# Substitutions at the interface of a nanobody and a Nudix hydrolase domain

Target, a Nudix hydrolase domain-containing protein from Bacilli: MFIVNVEAAINHEGKWLVIERSQKEEHAGGMLSLVGGTVELGQQPVEILESNLKREVLEEVDVEIKNVNYLYSSAFVTDKNEHVLNIVFLCEYKSGIAYPKSPDEVEDVKWMSSDQIERHSKAPVYLKESIKQAELKISLTR

Starting nanobody (VHH): EVQLVESGGGVVQPGGSLRLSCVASRILPGFFQMAWYRQTPGNQRDWLATIISSGRTAYADSVKGRFTVSRDNAKNTVYLQMNSLRPEDTALYYCRDDFGDYWGQGTLVTVSS

Predicted starting complex, target first:
């Protein structure tokens, strides 16, 4: 059985919304990541990934997103033997102030260029890869 | 690269007011999101207030109602009006351009009798 996780690569004017994970988080505390979370069943039977992603982004950093499109997916196993399917979406900023609205989950919020992310000591390889894929997709669709 | 220079810190009595300024050396693309933080020795920087290009603002609960963030785009400047200051507001205050993660050097505010 998979735990399904969704993440948003949110773009605004060439920069990406990045959070610093709270030290209270079970995994990767203090590392940079995309905003996201575990998919839970809601009231709607369709577009579950997109609706969960929009909810997580609003709840954690108080941002609304638009143009939510599949980017790519990956799978991994946690140290607790949990099988995770992670799905990344390419998104555009719509509105809102990005701040640590859920401080138990988010320590800091900022907008970073891909170069800044690539050079950042707290940016894990999977965040760098997600941003590289997002940049490639933008360049191919322009 | 963006340089941010804070000013307006100083010593003030409890209940007093100060206005901090943050001037940026470069305007591009017009300061989408700017924030104020503060730091006491041995602690991480605490977020206080944020303002975006539309003028919309958000505040930490600890300062809501006492602090007001504003901006003057023509002067490339962001302000923090601090009223009803308390001794626990004593800290080094930082301006941040959240759009690119640039920080100023800080300006010291001391609240004491």
């Amino acid at each position: 059985m998979f735990i399904v996780n969704v993440e948003a690569a949110i773009n605004h004017e060439g920069k990406w919304l990045v959070i610093e994970r709270s030290q209270k988080e079970e995994h990767a505390g203090g590392m940079l990541s995309l905003v996201g979370g575990t998919v839970e069943l809601g009231q709607q039977p369709v577009e579950i990934l997109e609706s969960n992603l929009k909810r997580e982004v609003l709840e954690e950093v108080d941002v609304e997103i638009k143009n939510v499109n599949y980017l790519y997916s990956s799978a991994f196993v946690t140290d607790k033997n949990e099988h995770v399917l992670n799905i990344v979406f390419l998104c555009e900023y719509k509105s809102g102030i990005a701040y640590p609205k859920s401080p138990d989950e988010v320590e800091d919020v900022k907008w970073m260029s891909s170069d800044q992310i690539e050079r950042h000591s707290k940016a894990p390889v999977y965040l760098k890869e997600s941003i590289k894929q997002a940049e490639l997709k933008i360049s191919l669709t322009r | 690269e963006v340089q941010l220079v804070e000013s307006g810190g100083g010593v003030v009595q409890p209940g007093g007011s100060l206005r901090l300024s943050c001037v940026a050396s470069r305007i591009l693309p017009g300061f989408f999101q700017m924030a104020w933080y503060r730091q006491t020795p041995g602690n991480q920087r605490d977020w206080l207030a944020t303002i975006i290009s539309s003028g919309r603002t958000a505040y930490a609960d600890s300062v809501k109602g006492r602090f007001t963030v504003s901006r003057d785009n023509a002067k490339n400047t962001v302000y923090l009006q601090m009223n009803s200051l308390r001794p626990e507001d004593t800290a080094l205050y930082y301006c941040r351009d959240d759009f690119g993660d640039y920080w100023g050097q800080g300006t010291l505010v001391t609240v004491s009798s």

The site lay mostly on target strands and loops. The binder's CDR3 ran along the target strand from D108 to W111 and reached target Q116 in a helix. Binder F32 and F99 lay against target H12 and W111, while CDR2 covered target loop residue I97.

All structures were computed, and each effect rests on a model's assessment of the predicted interface, not on measurement. Numbering is sequential along each chain, and residues belong to the binder unless marked as the target's. Each variant was built on the template, the best design up to that point.

## The CDR3 backbone and CDR1

Taken together, P29S, T57A and D98N appeared to favor predicted binding. Position 29 in CDR1 still had no stable contact, and position 57 in CDR2 still only grazed target I97. In CDR3, N98 kept the aspartate's backbone hydrogen bond with target W111 while shedding its charge. The F99 backbone gained a hydrogen bond to target K15, but R56 left target I97, and the bonds from R96 to target V109 and from G100 to target W111 disappeared. These mixed changes did not explain the gain. All three substitutions were carried forward.

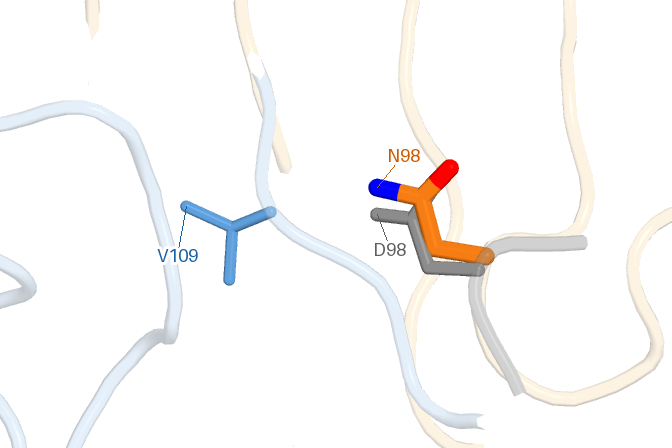
D98N is shown near target V109, with the old side chain gray, the new one orange and target residues blue. Dashes in these pictures mark polar contacts in a single prediction; a bond that most other predictions lack is treated as absent in the text.

With F32E and N98K, the variant was predicted to fall far behind the template. It could not be placed reliably on the target. F32 in CDR1 had packed against target H12, Y93 and W111, a cluster of rings that probably suits a carboxylate poorly, although the lysine added at the backbone contact with target W111 may also have mattered. The template was retained.

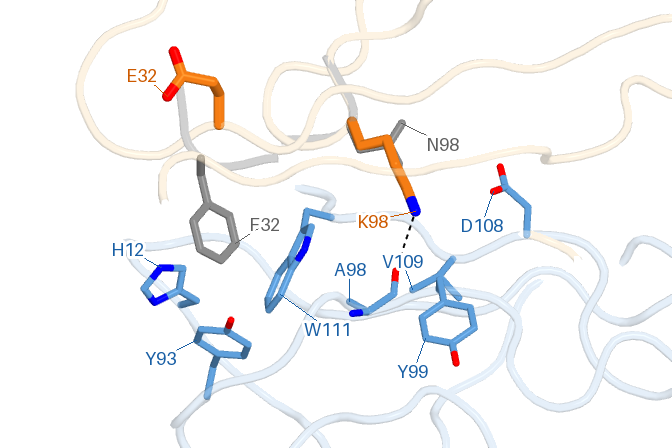
N98K and F32E are shown with target H12, Y93, D108, V109 and W111.

When G30S and N98Y were made, predicted binding was better. S30 formed a hydrogen bond to target E13, where glycine had made no lasting contact. Y98 preserved the backbone bond with target W111 and added packing against target V109. Q33 and G100 also bonded to target W111, and R96 to the backbone of target V109, while framework residues Y37 and W47 lost contacts. A small hydroxyl beside an acid and a ring against a valine were both plausible contributors. This variant became the template.

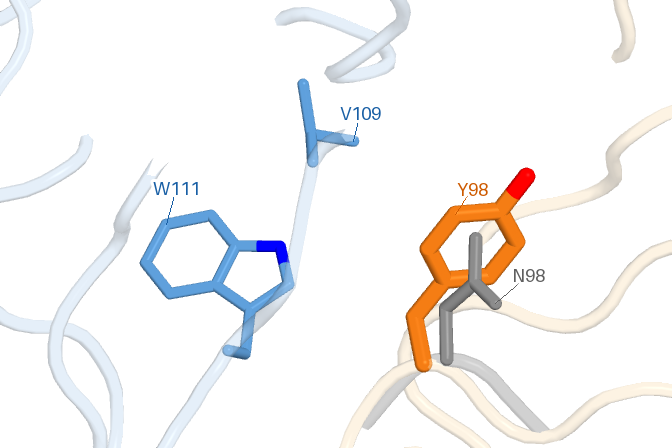
N98Y is shown with target V109 and W111.

## The surface around target W111

Introducing G100L, D101S and Y102F into CDR3 resulted in a large loss of predicted binding. L100 lost glycine's backbone hydrogen bonds to target W111 and Q116, and S101 gave up the aspartate's packing and salt bridge with target K110. Y102 had only brushed target Q116, so the first two substitutions seemed the likelier causes. None was kept.

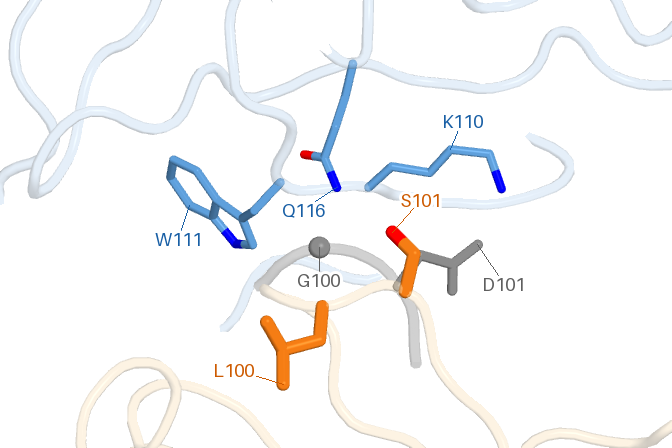
G100L and D101S are shown with target K110, W111 and Q116.

As a set, S30Q, F32M and F99Y appeared to disfavor modelled binding strongly, and they were discarded. No dependable complex emerged. Glutamine lengthened the side chain that had bonded to target E13, and methionine removed the ring at position 32. Tyrosine added a hydroxyl where F99 had fitted among target H12, E13, K15 and W111. Any of these could have disturbed the patch.

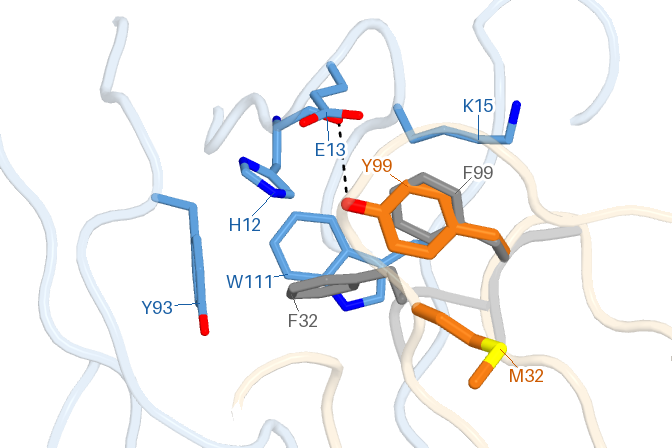
F99Y and F32M are shown with target H12, E13, K15, Y93 and W111.

Against a variant carrying F32I and Y98S, the template remained by far the better predicted binder. I32 merely skimmed target H12 and E13, losing the phenylalanine's packing against the target rings. S98 held the backbone bond with target W111 but no longer packed against target V109, and S30 lost its bond to target E13. Renewed contacts from Y37, W47 and A58 did not compensate, suggesting that one or both aromatic side chains mattered more.

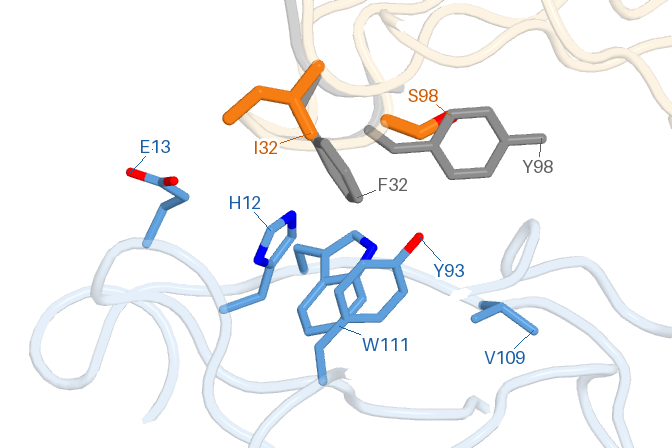
F32I and Y98S are shown with target H12, E13, Y93, V109 and W111.

With F32E, A57M and Y102H, binding was expected to be much poorer, and the template stood. The binder's position was uncertain. A57 and Y102 had been marginal neighbors of target I97 and Q116, respectively, so replacing the well-packed F32 with an acid was the leading suspect, though it was not tested alone.

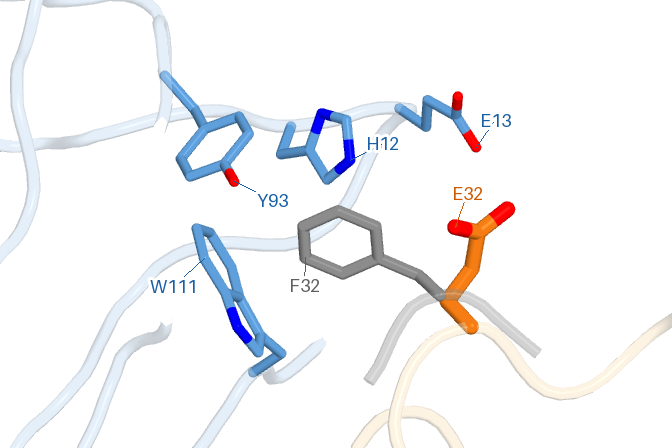
F32E is shown with target H12, E13, Y93 and W111.

Giving the binder G100R produced a large predicted loss of binding. Arginine made no stable contact in place of glycine's backbone bonds to target W111 and Q116. The disruption spread: Y98 lost its hydrogen bond to target W111, R96 to target V109, and S30 to target E13. Glycine's small size and backbone freedom probably allowed CDR3 to lie close to the strand. G100 was retained.

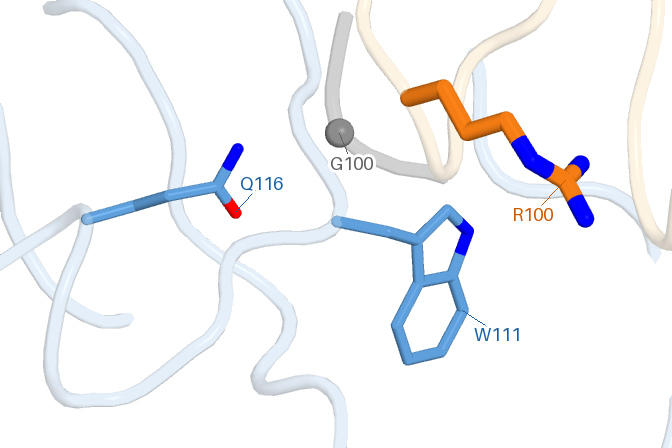
G100R is shown with target W111 and Q116.

## CDR2 and the neighboring loops

In combination, S30R and T50Y appeared to weaken predicted binding sharply, and neither was adopted. The model found no convincing arrangement. S30 had bonded to target E13, and T50 in CDR2 had packed against target I97. Both replacements were much larger, so crowding was a possible cause, even though arginine could in principle pair with glutamate.

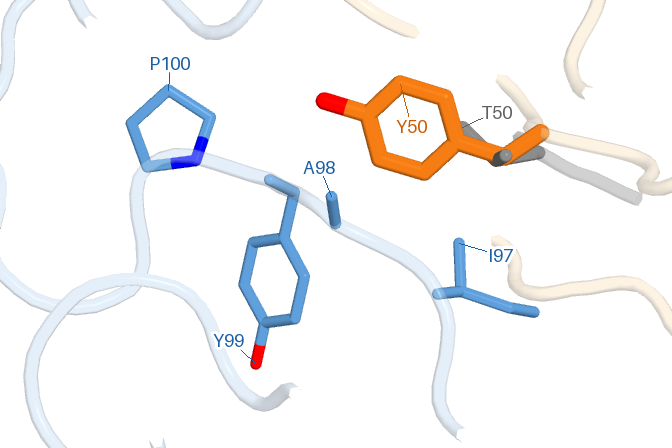
T50Y is shown with target I97, A98, Y99 and P100.

After A57T and Y98G, the template was still much the better binder by prediction. The restored threonine grazed target I97, as alanine had. G98 kept the backbone bond with target W111 but had no side chain to cover target V109. S30 also lost its bond to target E13, and D101 its packing against target K110, while Y37 and W47 regained contacts. The resemblance to the Y98S variant suggested that the tyrosine ring helped to seat the binder.

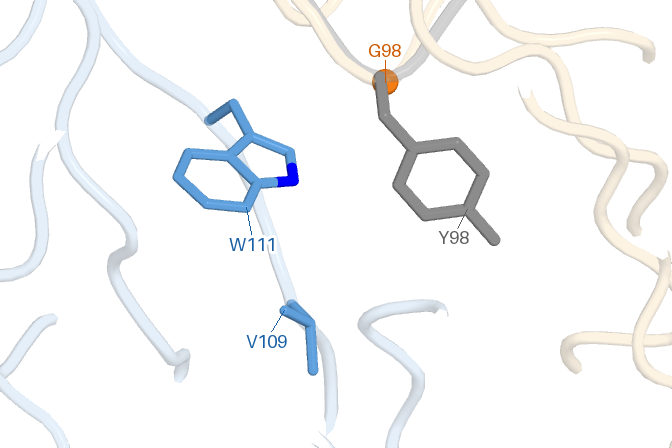
Y98G is shown with target V109 and W111.

When S30D, F32V and R56H were made, computed binding was far poorer, and the variant was dropped. Its placement was unresolved. Aspartate may have been repelled by target E13, and valine probably covered target H12, Y93 and W111 less well than phenylalanine. R56 in CDR2 had only lightly touched target G96 and I97.

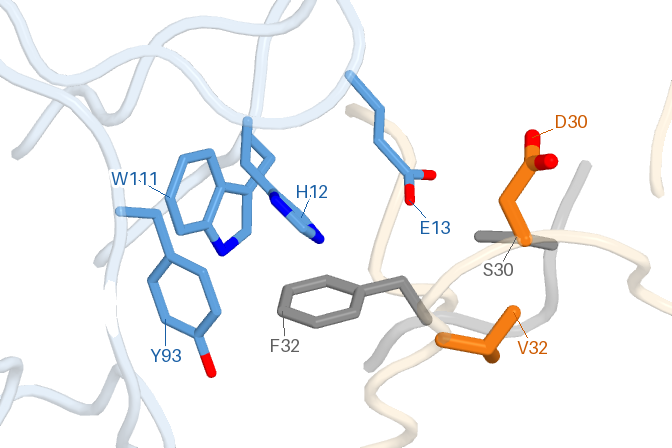
F32V and S30D are shown with target H12, E13, Y93 and W111.

Introducing A58L resulted in an improvement in predicted binding. Alanine at this CDR2 position had scarcely reached target I97, whereas leucine packed against target Y99. The longer nonpolar side chain apparently bridged a gap to the ring, with no contacts lost elsewhere. A58L joined the template.

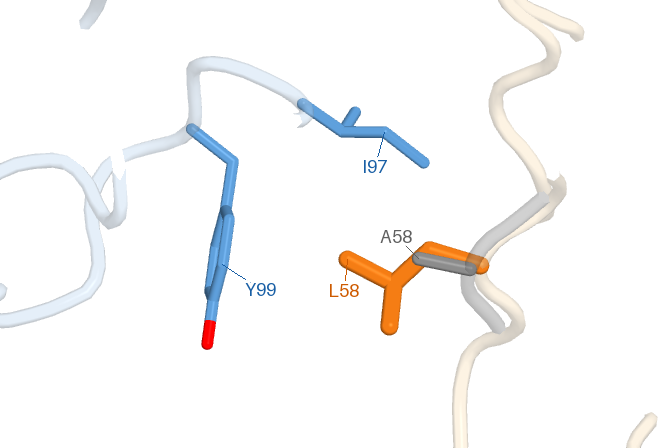
A58L is shown with target I97 and Y99.

## Contacts with the target backbone

Taken together, S30A, Q33R and A57L appeared to disfavor predicted binding greatly, and they were not kept. No reliable binding mode was found. Alanine removed the hydroxyl that had bonded to target E13. Arginine replaced the CDR1 amide that had bonded to the backbone of target A98, and leucine added bulk beside target I97. Their effects could not be separated.

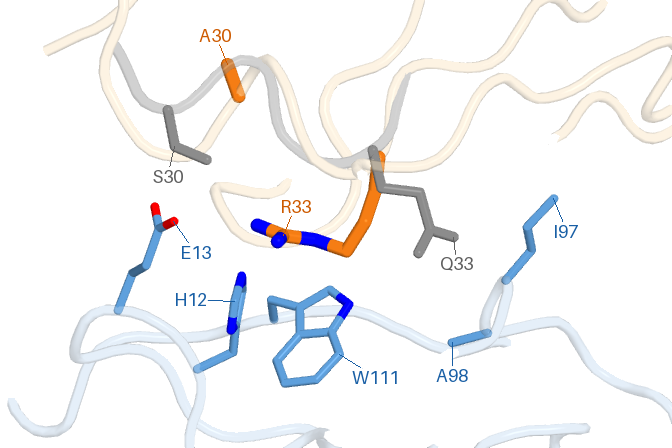
Q33R and S30A are shown with target H12, E13, I97, A98 and W111, with the variant laid onto the template's pose.

With F32P, Q33N and G100T, the variant was predicted to trail far behind the template, which stayed in place. The complex could not be modelled with confidence. Proline removed an aromatic ring and constrained CDR1, asparagine shortened the reach toward target A98, and threonine added a branched side chain where glycine had met target W111 and Q116. Each was a plausible liability.

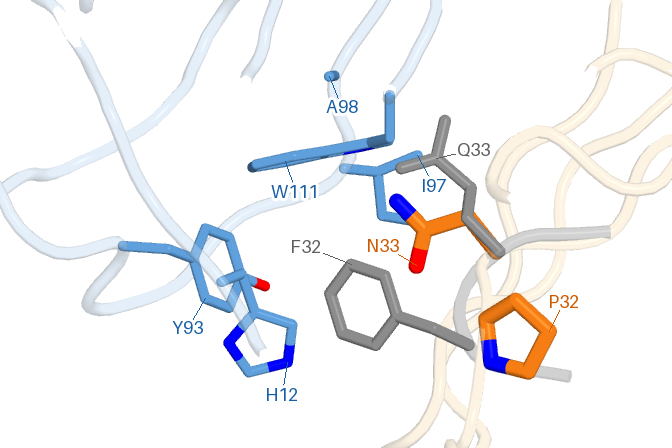
F32P and Q33N are shown with target H12, Y93, I97, A98 and W111, with the variant superimposed on the template's pose.

When Y98Q and G100A were made, binding was expected to be much poorer. Q98 retained neither the packing against target V109 nor the backbone bond with target W111. A100 lost glycine's bonds and only brushed target K15, while R96 parted from target D108 and V109. A backbone bond from F99 to target K15 did not make up for this. Even a methyl group at position 100 may have displaced CDR3, although the loss of tyrosine confounded that reading. Neither substitution was kept.

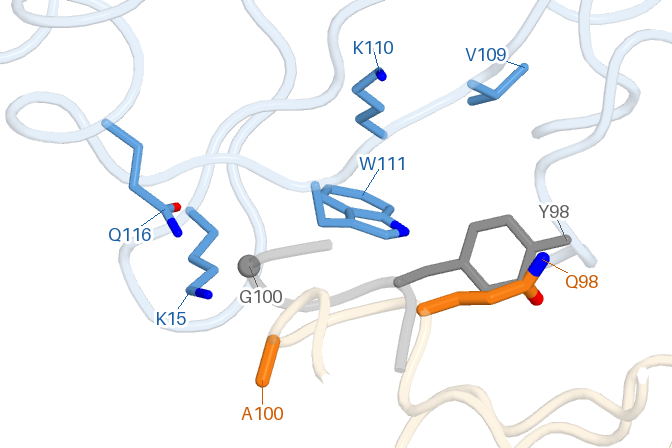
G100A and Y98Q are shown with target K15, V109, K110, W111 and Q116.

## The whole interface

The best design carried P29S, G30S, T57A, A58L and D98Y. Its interface was modelled with confidence, and it was predicted to bind far better than the starting nanobody.

Final sequence: EVQLVESGGGVVQPGGSLRLSCVASRILSSFFQMAWYRQTPGNQRDWLATIISSGRALYADSVKGRFTVSRDNAKNTVYLQMNSLRPEDTALYYCRDYFGDYWGQGTLVTVSS

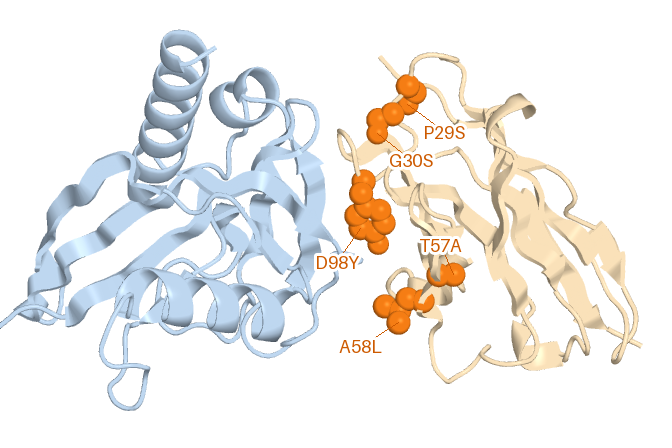
The final complex is shown with the target pale blue, the binder pale orange and the side chains that differ from the start as orange spheres.

The predictions favored a CDR3 lying close along the target strand, with Y98 covering target V109 and G100 bonding through its backbone to target W111 and Q116. R96 and D101 supplied complementary charges for target D108 and K110, and F32 and F99 supplied rings against target H12 and W111. Around this core, the favored design had a small hydroxyl at position 30 for target E13, glutamine at 33 for the backbone of target A98, T50 and I52 against target I97, and leucine at 58 reaching target Y99.

Only the benefit of A58L and the cost of G100R were isolated. More broadly, the predictions argued against replacing F32, adding a side chain at position 100 or removing the ring from Y98. With less certainty, they also disfavored changing Q33, F99 or D101, enlarging T50, or putting bulk or charge at position 30.